The target was CpcD from the Terrabacteria group.

Target sequence: MPSIESPVQICCPRLPLAIYREVRAHLRQVEGVEVELLPQMSLQFDYLQSQVGGIDIRYTQAATTQSVERVGQILAYYGDRYGSWQAI

Starting minibinder sequence: GKRLITEKDIREVAKHEFNGGLDYEAYKHFGINTKKYIDYLAQDFRNDLLMYAKEKNVELSEKTLEEIVELMRKIIEEAIKEHQ

Predicted structure:
Amino acid sequence: MPSIESPVQICCPRLPLAIYREVRAHLRQVEGVEVELLPQMSLQFDYLQSQVGGIDIRYTQAATTQSVERVGQILAYYGDRYGSWQAI
Amino acid sequence: GKRLITEKDIREVAKHEFNGGLDYEAYKHFGINTKKYIDYLAQDFRNDLLMYAKEKNVELSEKTLEEIVELMRKIIEEAIKEHQ
């Protein structure tokens, strides 16, 4: 059984908020995957200057190897188009 | 008291949330359930409106909030259809 590292915390520095939310929407539909956006602290105090700090991906007991592969496919798609994901 | 929410307030929140646009090719590529996708985006927008109203001391009733969110849901749905 493959080892699944969780949680995974990554960012794409140039990724717009709308695309981060899109990525979260895709990932949330993968079996056994929980995902939330990591906020920048200023988001809570100055809405007009808000930025997303990254994305937090967690695998539950329902996750399978197919879940991990699908997450990888989704992240690779966006990484290819918007810039590589970086570990936080 | 608080001032009432205006169209300008709604535009500020929508502009902020949707800056960068949607990647419609990703949507087509992964076969995501359209209803769930729209529901997630509408929930994000709803939360943004609530945070904006609290920060700017703007009055936003439950009824008005749900009406605005439902309008945004329809706008998102139409945008997706235009790109299918």

Every structure and outcome described here was predicted by computation, and none was measured.

## Variant 1: D44Q

D44, in helix 3 of the binder, lay against target R21 and formed salt bridges with R21 and R24. The replacement D44Q was predicted to be deleterious, and the starting sequence remained the working design. The variant could not be placed reliably on the target. Glutamine can form hydrogen bonds but carries no charge, so the likely cause was the loss of a carboxylate beside these arginines.

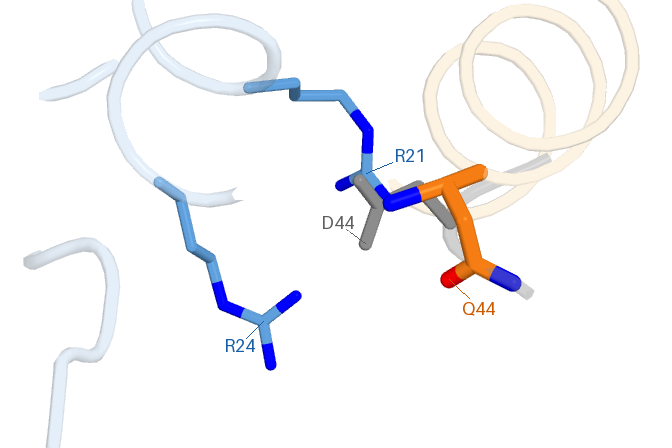
Binder replacement D44Q, with the old side chain in gray, the new one in orange, and target R21 and R24 in blue. Only one of the repeated predictions is pictured each time, with dashes for its possible hydrogen bonds; a bond that most other predictions lack is treated as absent in the text.

## Variant 2: D23W

D23W altered a binder loop residue that touched and hydrogen-bonded to target Y77 and Y82. It also made a backbone hydrogen bond with target E22, despite their like charges. The replacement was predicted to destabilize the complex and was dropped. No dependable binding arrangement emerged. Any relief of repulsion was probably outweighed by losing a compact acceptor for the tyrosine hydroxyls.

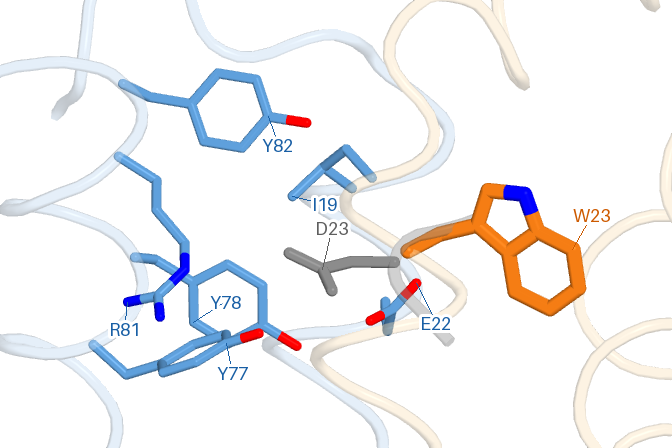
Binder replacement D23W among target I19, E22, Y77, Y78, R81 and Y82.

## Variant 3: H16E and F30H

This variant combined H16E in helix 1 with F30H in helix 2. Binder H16 rested on target Y47 and hydrogen-bonded to its backbone, while binder F30 nestled among target H26, R70, Q73, I74 and Y77, with a backbone hydrogen bond to R70. Weaker binding was predicted, and neither replacement was kept. The new contacts were uncertain. A smaller, more polar ring plausibly suited the phenylalanine's site poorly, but its effect could not be separated from that of H16E.

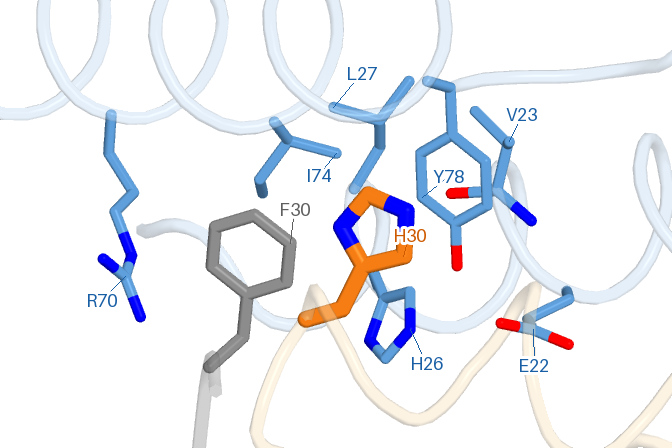
F30H, with the variant laid onto the working design's pose, near target H26, R70, I74 and Y78.

## Variant 4: N19H and D23G

N19H and D23G fell in the same binder loop. N19 only grazed target P16, L17 and A18, whereas D23 engaged target E22, Y77 and Y82. Together they were predicted to be deleterious and were discarded. The model gave no trustworthy placement. Glycine, like tryptophan, removed the carboxylate facing the tyrosines and may also have loosened the loop, although N19H could have contributed.

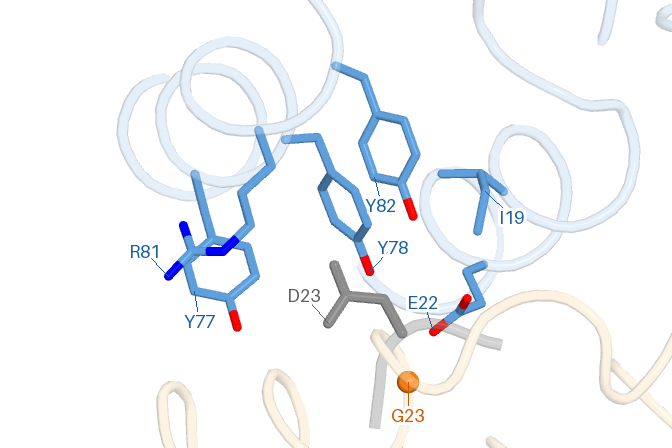
Binder replacement D23G, with target residues including E22, Y77, R81 and Y82.

## Variant 5: I32M and D48Y

I32M changed a binder loop residue in contact with target A25, H26 and Q29, and D48Y changed a helix 3 residue salt-bridged to target R21. The pair was predicted to be neutral, leaving the working design as it was.

M32 retained only target H26, and the new tyrosine found no lasting partner. Binder E17 gained a backbone hydrogen bond to target R21, while binder K36 lost its contact with target Q29 and binder Y37 its hydrogen bond to target E22. The D48 salt bridge seemed dispensable in this combination, perhaps because other binder acids still lay near R21.

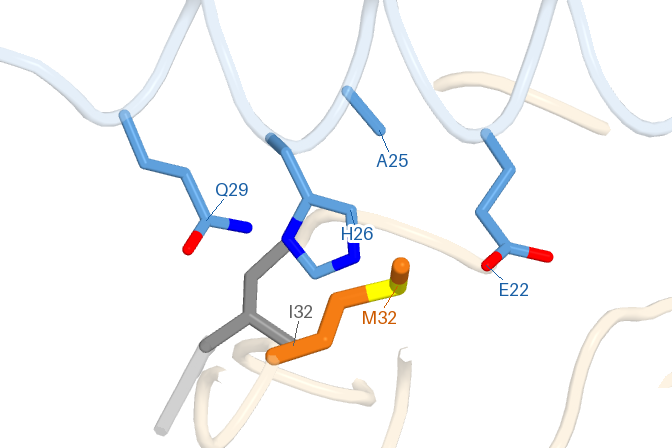
Binder replacement I32M beside target E22, A25, H26 and Q29.

## Variant 6: L22E

In the binder's first loop, L22 made only glancing contact with target I19 and E22. L22E left predicted binding essentially unchanged and was not adopted. The new glutamate lay near the like-charged target E22, which lost its hydrogen bond from binder Y37. These contacts did not explain the lack of a penalty, though a peripheral charge may be well screened by water.

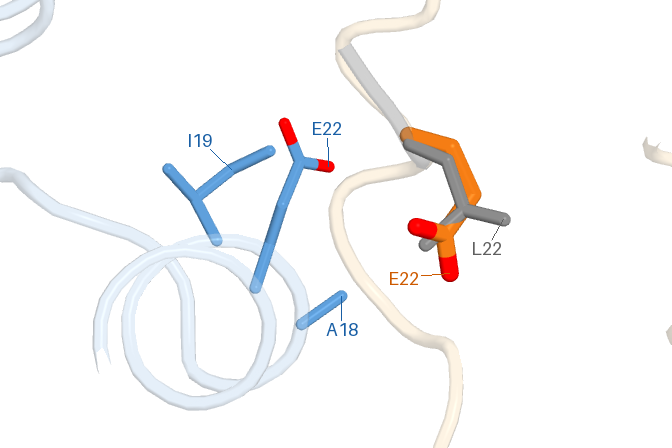
Binder replacement L22E near target A18, I19 and E22.

## Variant 7: K36M

K36M replaced a lysine in binder helix 3 that leaned against target Q29. The predicted effect was neutral, and lysine was retained. Methionine preserved the contact, suggesting that it relied on the long aliphatic portion of the side chain and had little need of the charge.

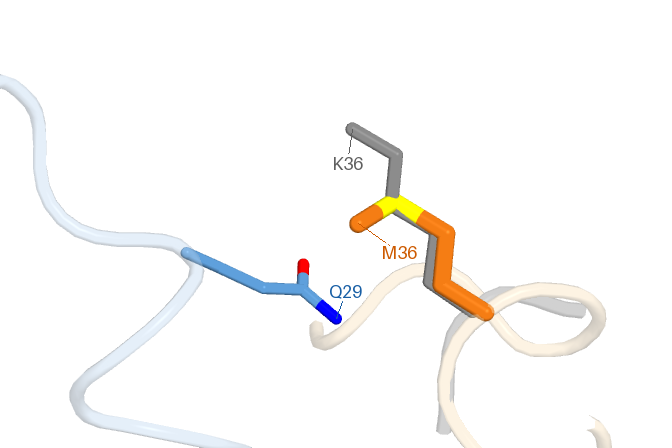
Binder replacement K36M next to target Q29.

## Variant 8: A26L

Binder A26, in helix 2, sat against target Y77 and Y78 and made a backbone hydrogen bond to Y77. The A26L variant was predicted to bind more weakly and was set aside. Its position on the target was unresolved. The helix probably approached the tyrosines so closely that a methyl group fitted where leucine could not.

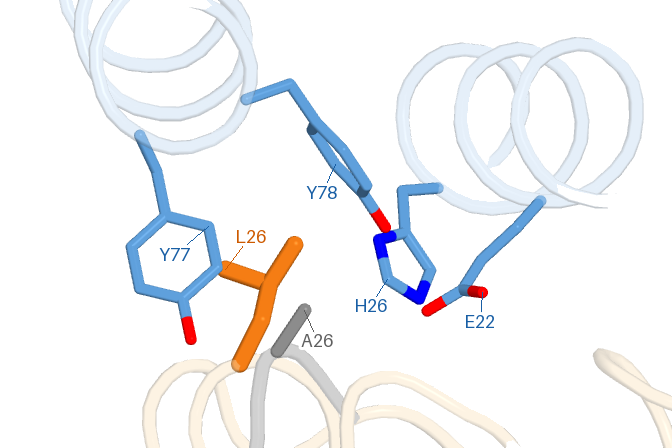
Binder replacement A26L with target E22, H26, Y77 and Y78.

## Variant 9: I32L

I32L exchanged the binder loop isoleucine, which touched target A25, H26 and Q29, for its isomer. This was predicted to destabilize the complex, so isoleucine stayed. No reliable model of the new contacts was obtained. Since methionine had been tolerated alongside D48Y, shape may have mattered more than hydrophobicity: a flexible, unbranched chain might adapt where leucine, branched farther out than isoleucine, did not.

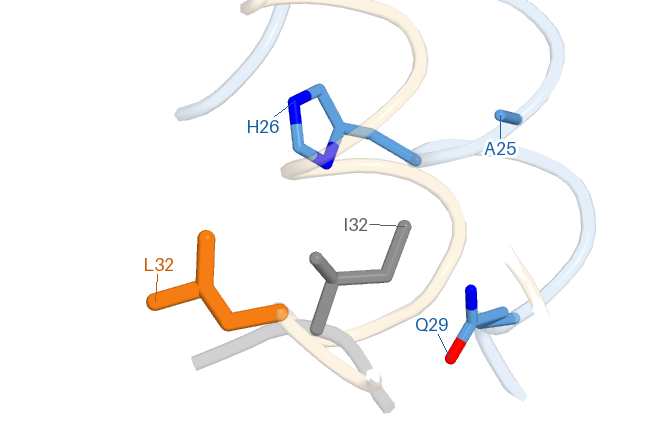
I32L, with the variant superimposed on the working design's pose, beside target A25, H26 and Q29.

## Variant 10: G20I and M51T

G20I and M51T affected the margins of the interface, where binder loop residue G20 brushed target P16 and I19, and M51 in helix 3 brushed target L43. The combination was predicted to make no appreciable difference and was not carried forward. Neither new residue held a consistent contact, and binder H16 lost its hydrogen bond to the backbone of target Y47. Both positions appeared to contribute little directly.

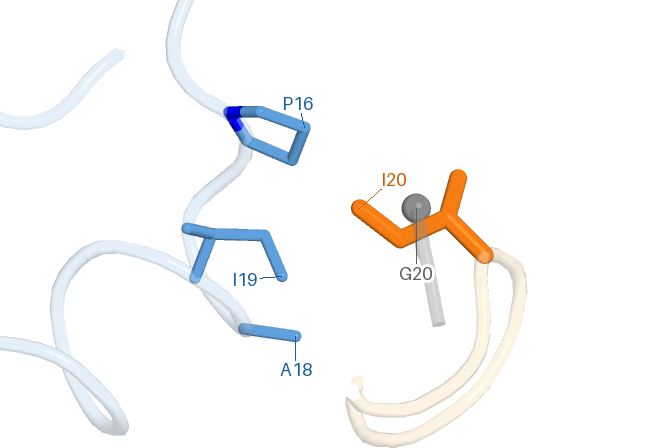
Binder replacement G20I near target P16, A18 and I19.

## Variant 11: Y37L

Y37, in binder helix 3, lay over target E22 and A25 and hydrogen-bonded to E22. Y37L was predicted to be neutral, and the working design kept its tyrosine. Leucine scarcely reached target A25 and Q29, but binder Y27 came into contact with target E22. That contact may have compensated for the missing ring.

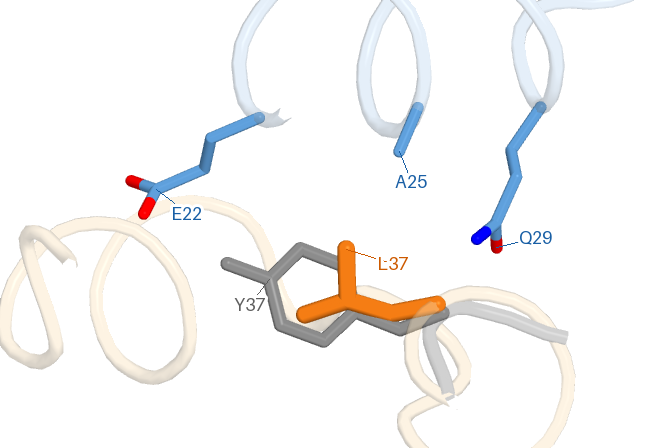
Binder replacement Y37L with target E22, A25 and Q29.

## Variant 12: Y27I and E55K

Y27I in helix 2 was paired with E55K in helix 3. Binder Y27 had only marginal contact with target H26, and binder E55 lay close to the similarly charged target D46. The pair was predicted to be beneficial, and this variant became the working design.

I27 settled against target E22 and K55 against target F45. Meanwhile, binder A26 lost its backbone hydrogen bond to target Y77, and binder K36 its contact with target Q29. Relief of repulsion near D46 and closer packing at position 27 were both plausible explanations, but neither replacement was examined alone.

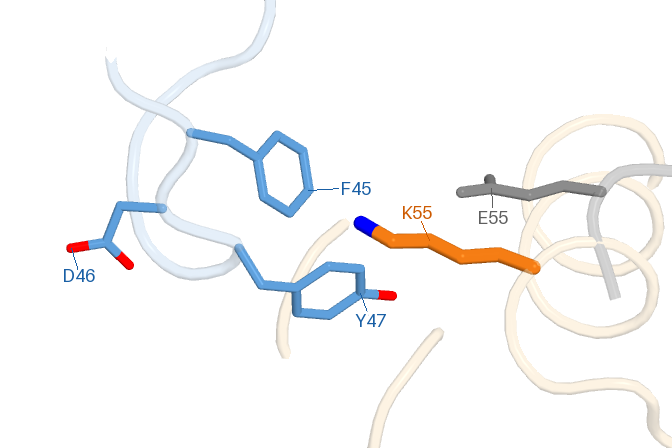
Binder replacement E55K beside target F45, D46 and Y47.

## Variant 13: N33Q

N33Q lengthened a binder loop residue that made a backbone hydrogen bond with target Q29. The variant was predicted to bind far more weakly than the working design and was rejected. It had no credible bound arrangement, and the original contact alone did not account for so large an effect. Asparagine often supports turns and the starts of helices, so the extra methylene may have disturbed the loop leading into helix 3.

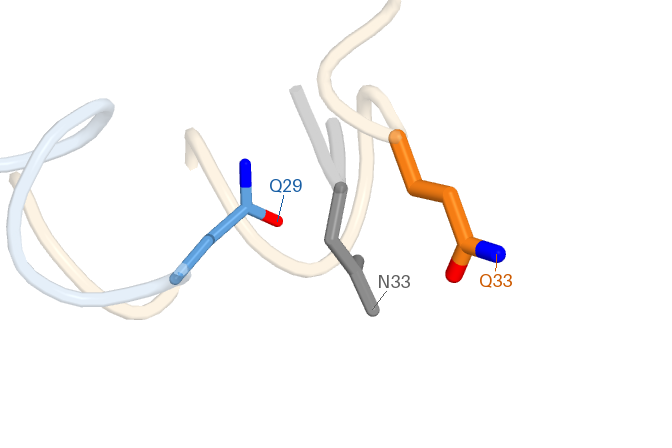
Binder replacement N33Q next to target Q29.

## Variant 14: E17A

Binder E17, in helix 1, lay along target R21 and formed a salt bridge with it. Its truncation in E17A was predicted to stabilize the complex and entered the working design.

Alanine only skimmed target L17, A18 and R21, and binder I27 lost contact with target E22, so the contacts offered no direct explanation. Possibly the glutamate was redundant, with binder D44 and D48 already serving R21, and a small residue favorable to helices allowed a closer approach.

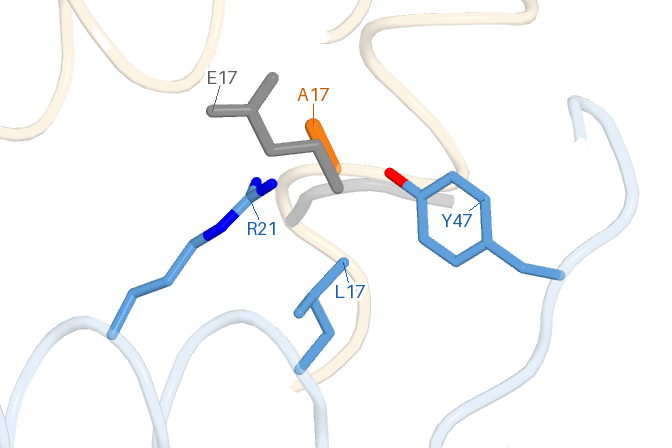
Binder replacement E17A with target L17, R21 and Y47.

## Variant 15: Y40E

Y40E replaced a tyrosine of binder helix 3 that, in the working design, rested on target A25 and R28. Tighter binding was predicted, and the replacement was carried forward.

E40 formed a salt bridge with target R28. Binder I27 regained target E22 and binder K55 reached target Y47, while binder D23 no longer lay against target Y77, nor binder I32 against target Q29. The gain probably reflected charge complementarity, since E40, D44 and D48 now formed an acidic stripe on successive helical turns opposite target R28, R24 and R21.

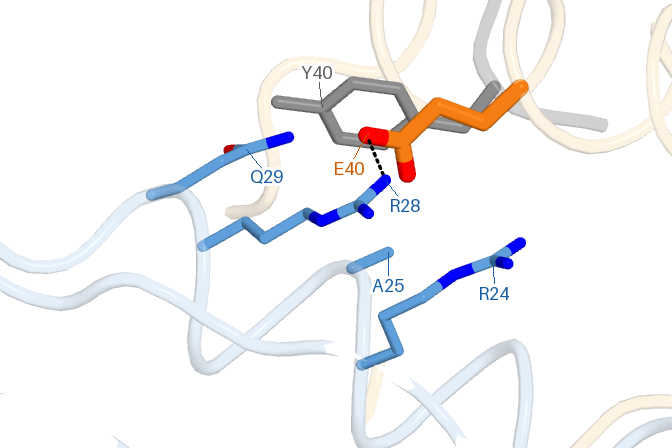
Binder replacement Y40E with target R24, A25, R28 and Q29.

## Variant 16: E12D

E12D shortened an acidic residue in binder helix 1 that hardly met target L48. The change was predicted to be neutral and was not retained. Aspartate made no persistent contact with the target, as might be expected at the edge of the interface.

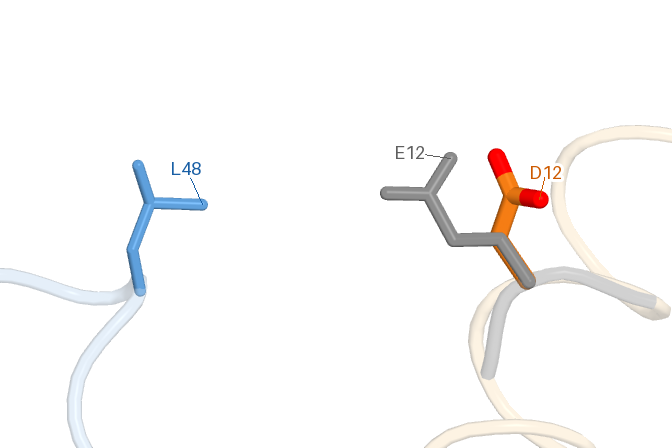
Binder replacement E12D near target L48.

## The best design and the preferences of CpcD

The best design was variant 15, which carried E17A, Y27I, Y40E and E55K. It was predicted to bind far more tightly than the starting design, and its interface was modelled with confidence.

Final sequence: GKRLITEKDIREVAKHAFNGGLDYEAIKHFGINTKKYIDELAQDFRNDLLMYAKKKNVELSEKTLEEIVELMRKIIEEAIKEHQ

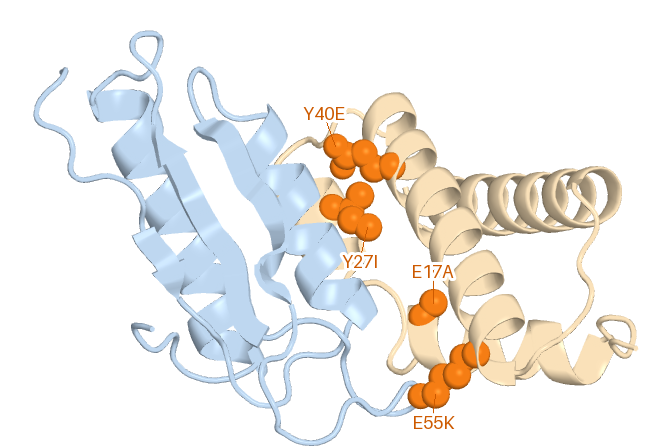
The whole final complex, with the target in pale blue, the binder in pale orange, and side chains that differ from the start as orange spheres.

The predictions favored a binder that met the target's arginines with acids on helix 3, notably D44 against R21 and R24, and E40 against R28. Not every salt bridge was needed: binder D48 appeared replaceable, and position 17 did better as alanine, whose backbone hydrogen-bonded to that of target A18 in the final model. Binder H16, Y52 and K55 lined the target loop around Y47. Lysine was preferred to glutamate at position 55, although only tested together with isoleucine at 27.

Across the rest of the interface, the predictions favored a small side chain at binder position 26 against target Y77 and Y78, aspartate at 23 facing target R81 and Y82, isoleucine at 32 and, especially, asparagine at 33. A hydrophobic aromatic ring at 30 also appeared important, on the evidence of its contacts and a paired replacement. Binder positions 12, 20, 22, 36, 37 and 51 tolerated the changes tried. The changes to avoid were removing the carboxylate at 23 or 44, adding bulk at 26, and making the seemingly conservative loop replacements I32L and N33Q.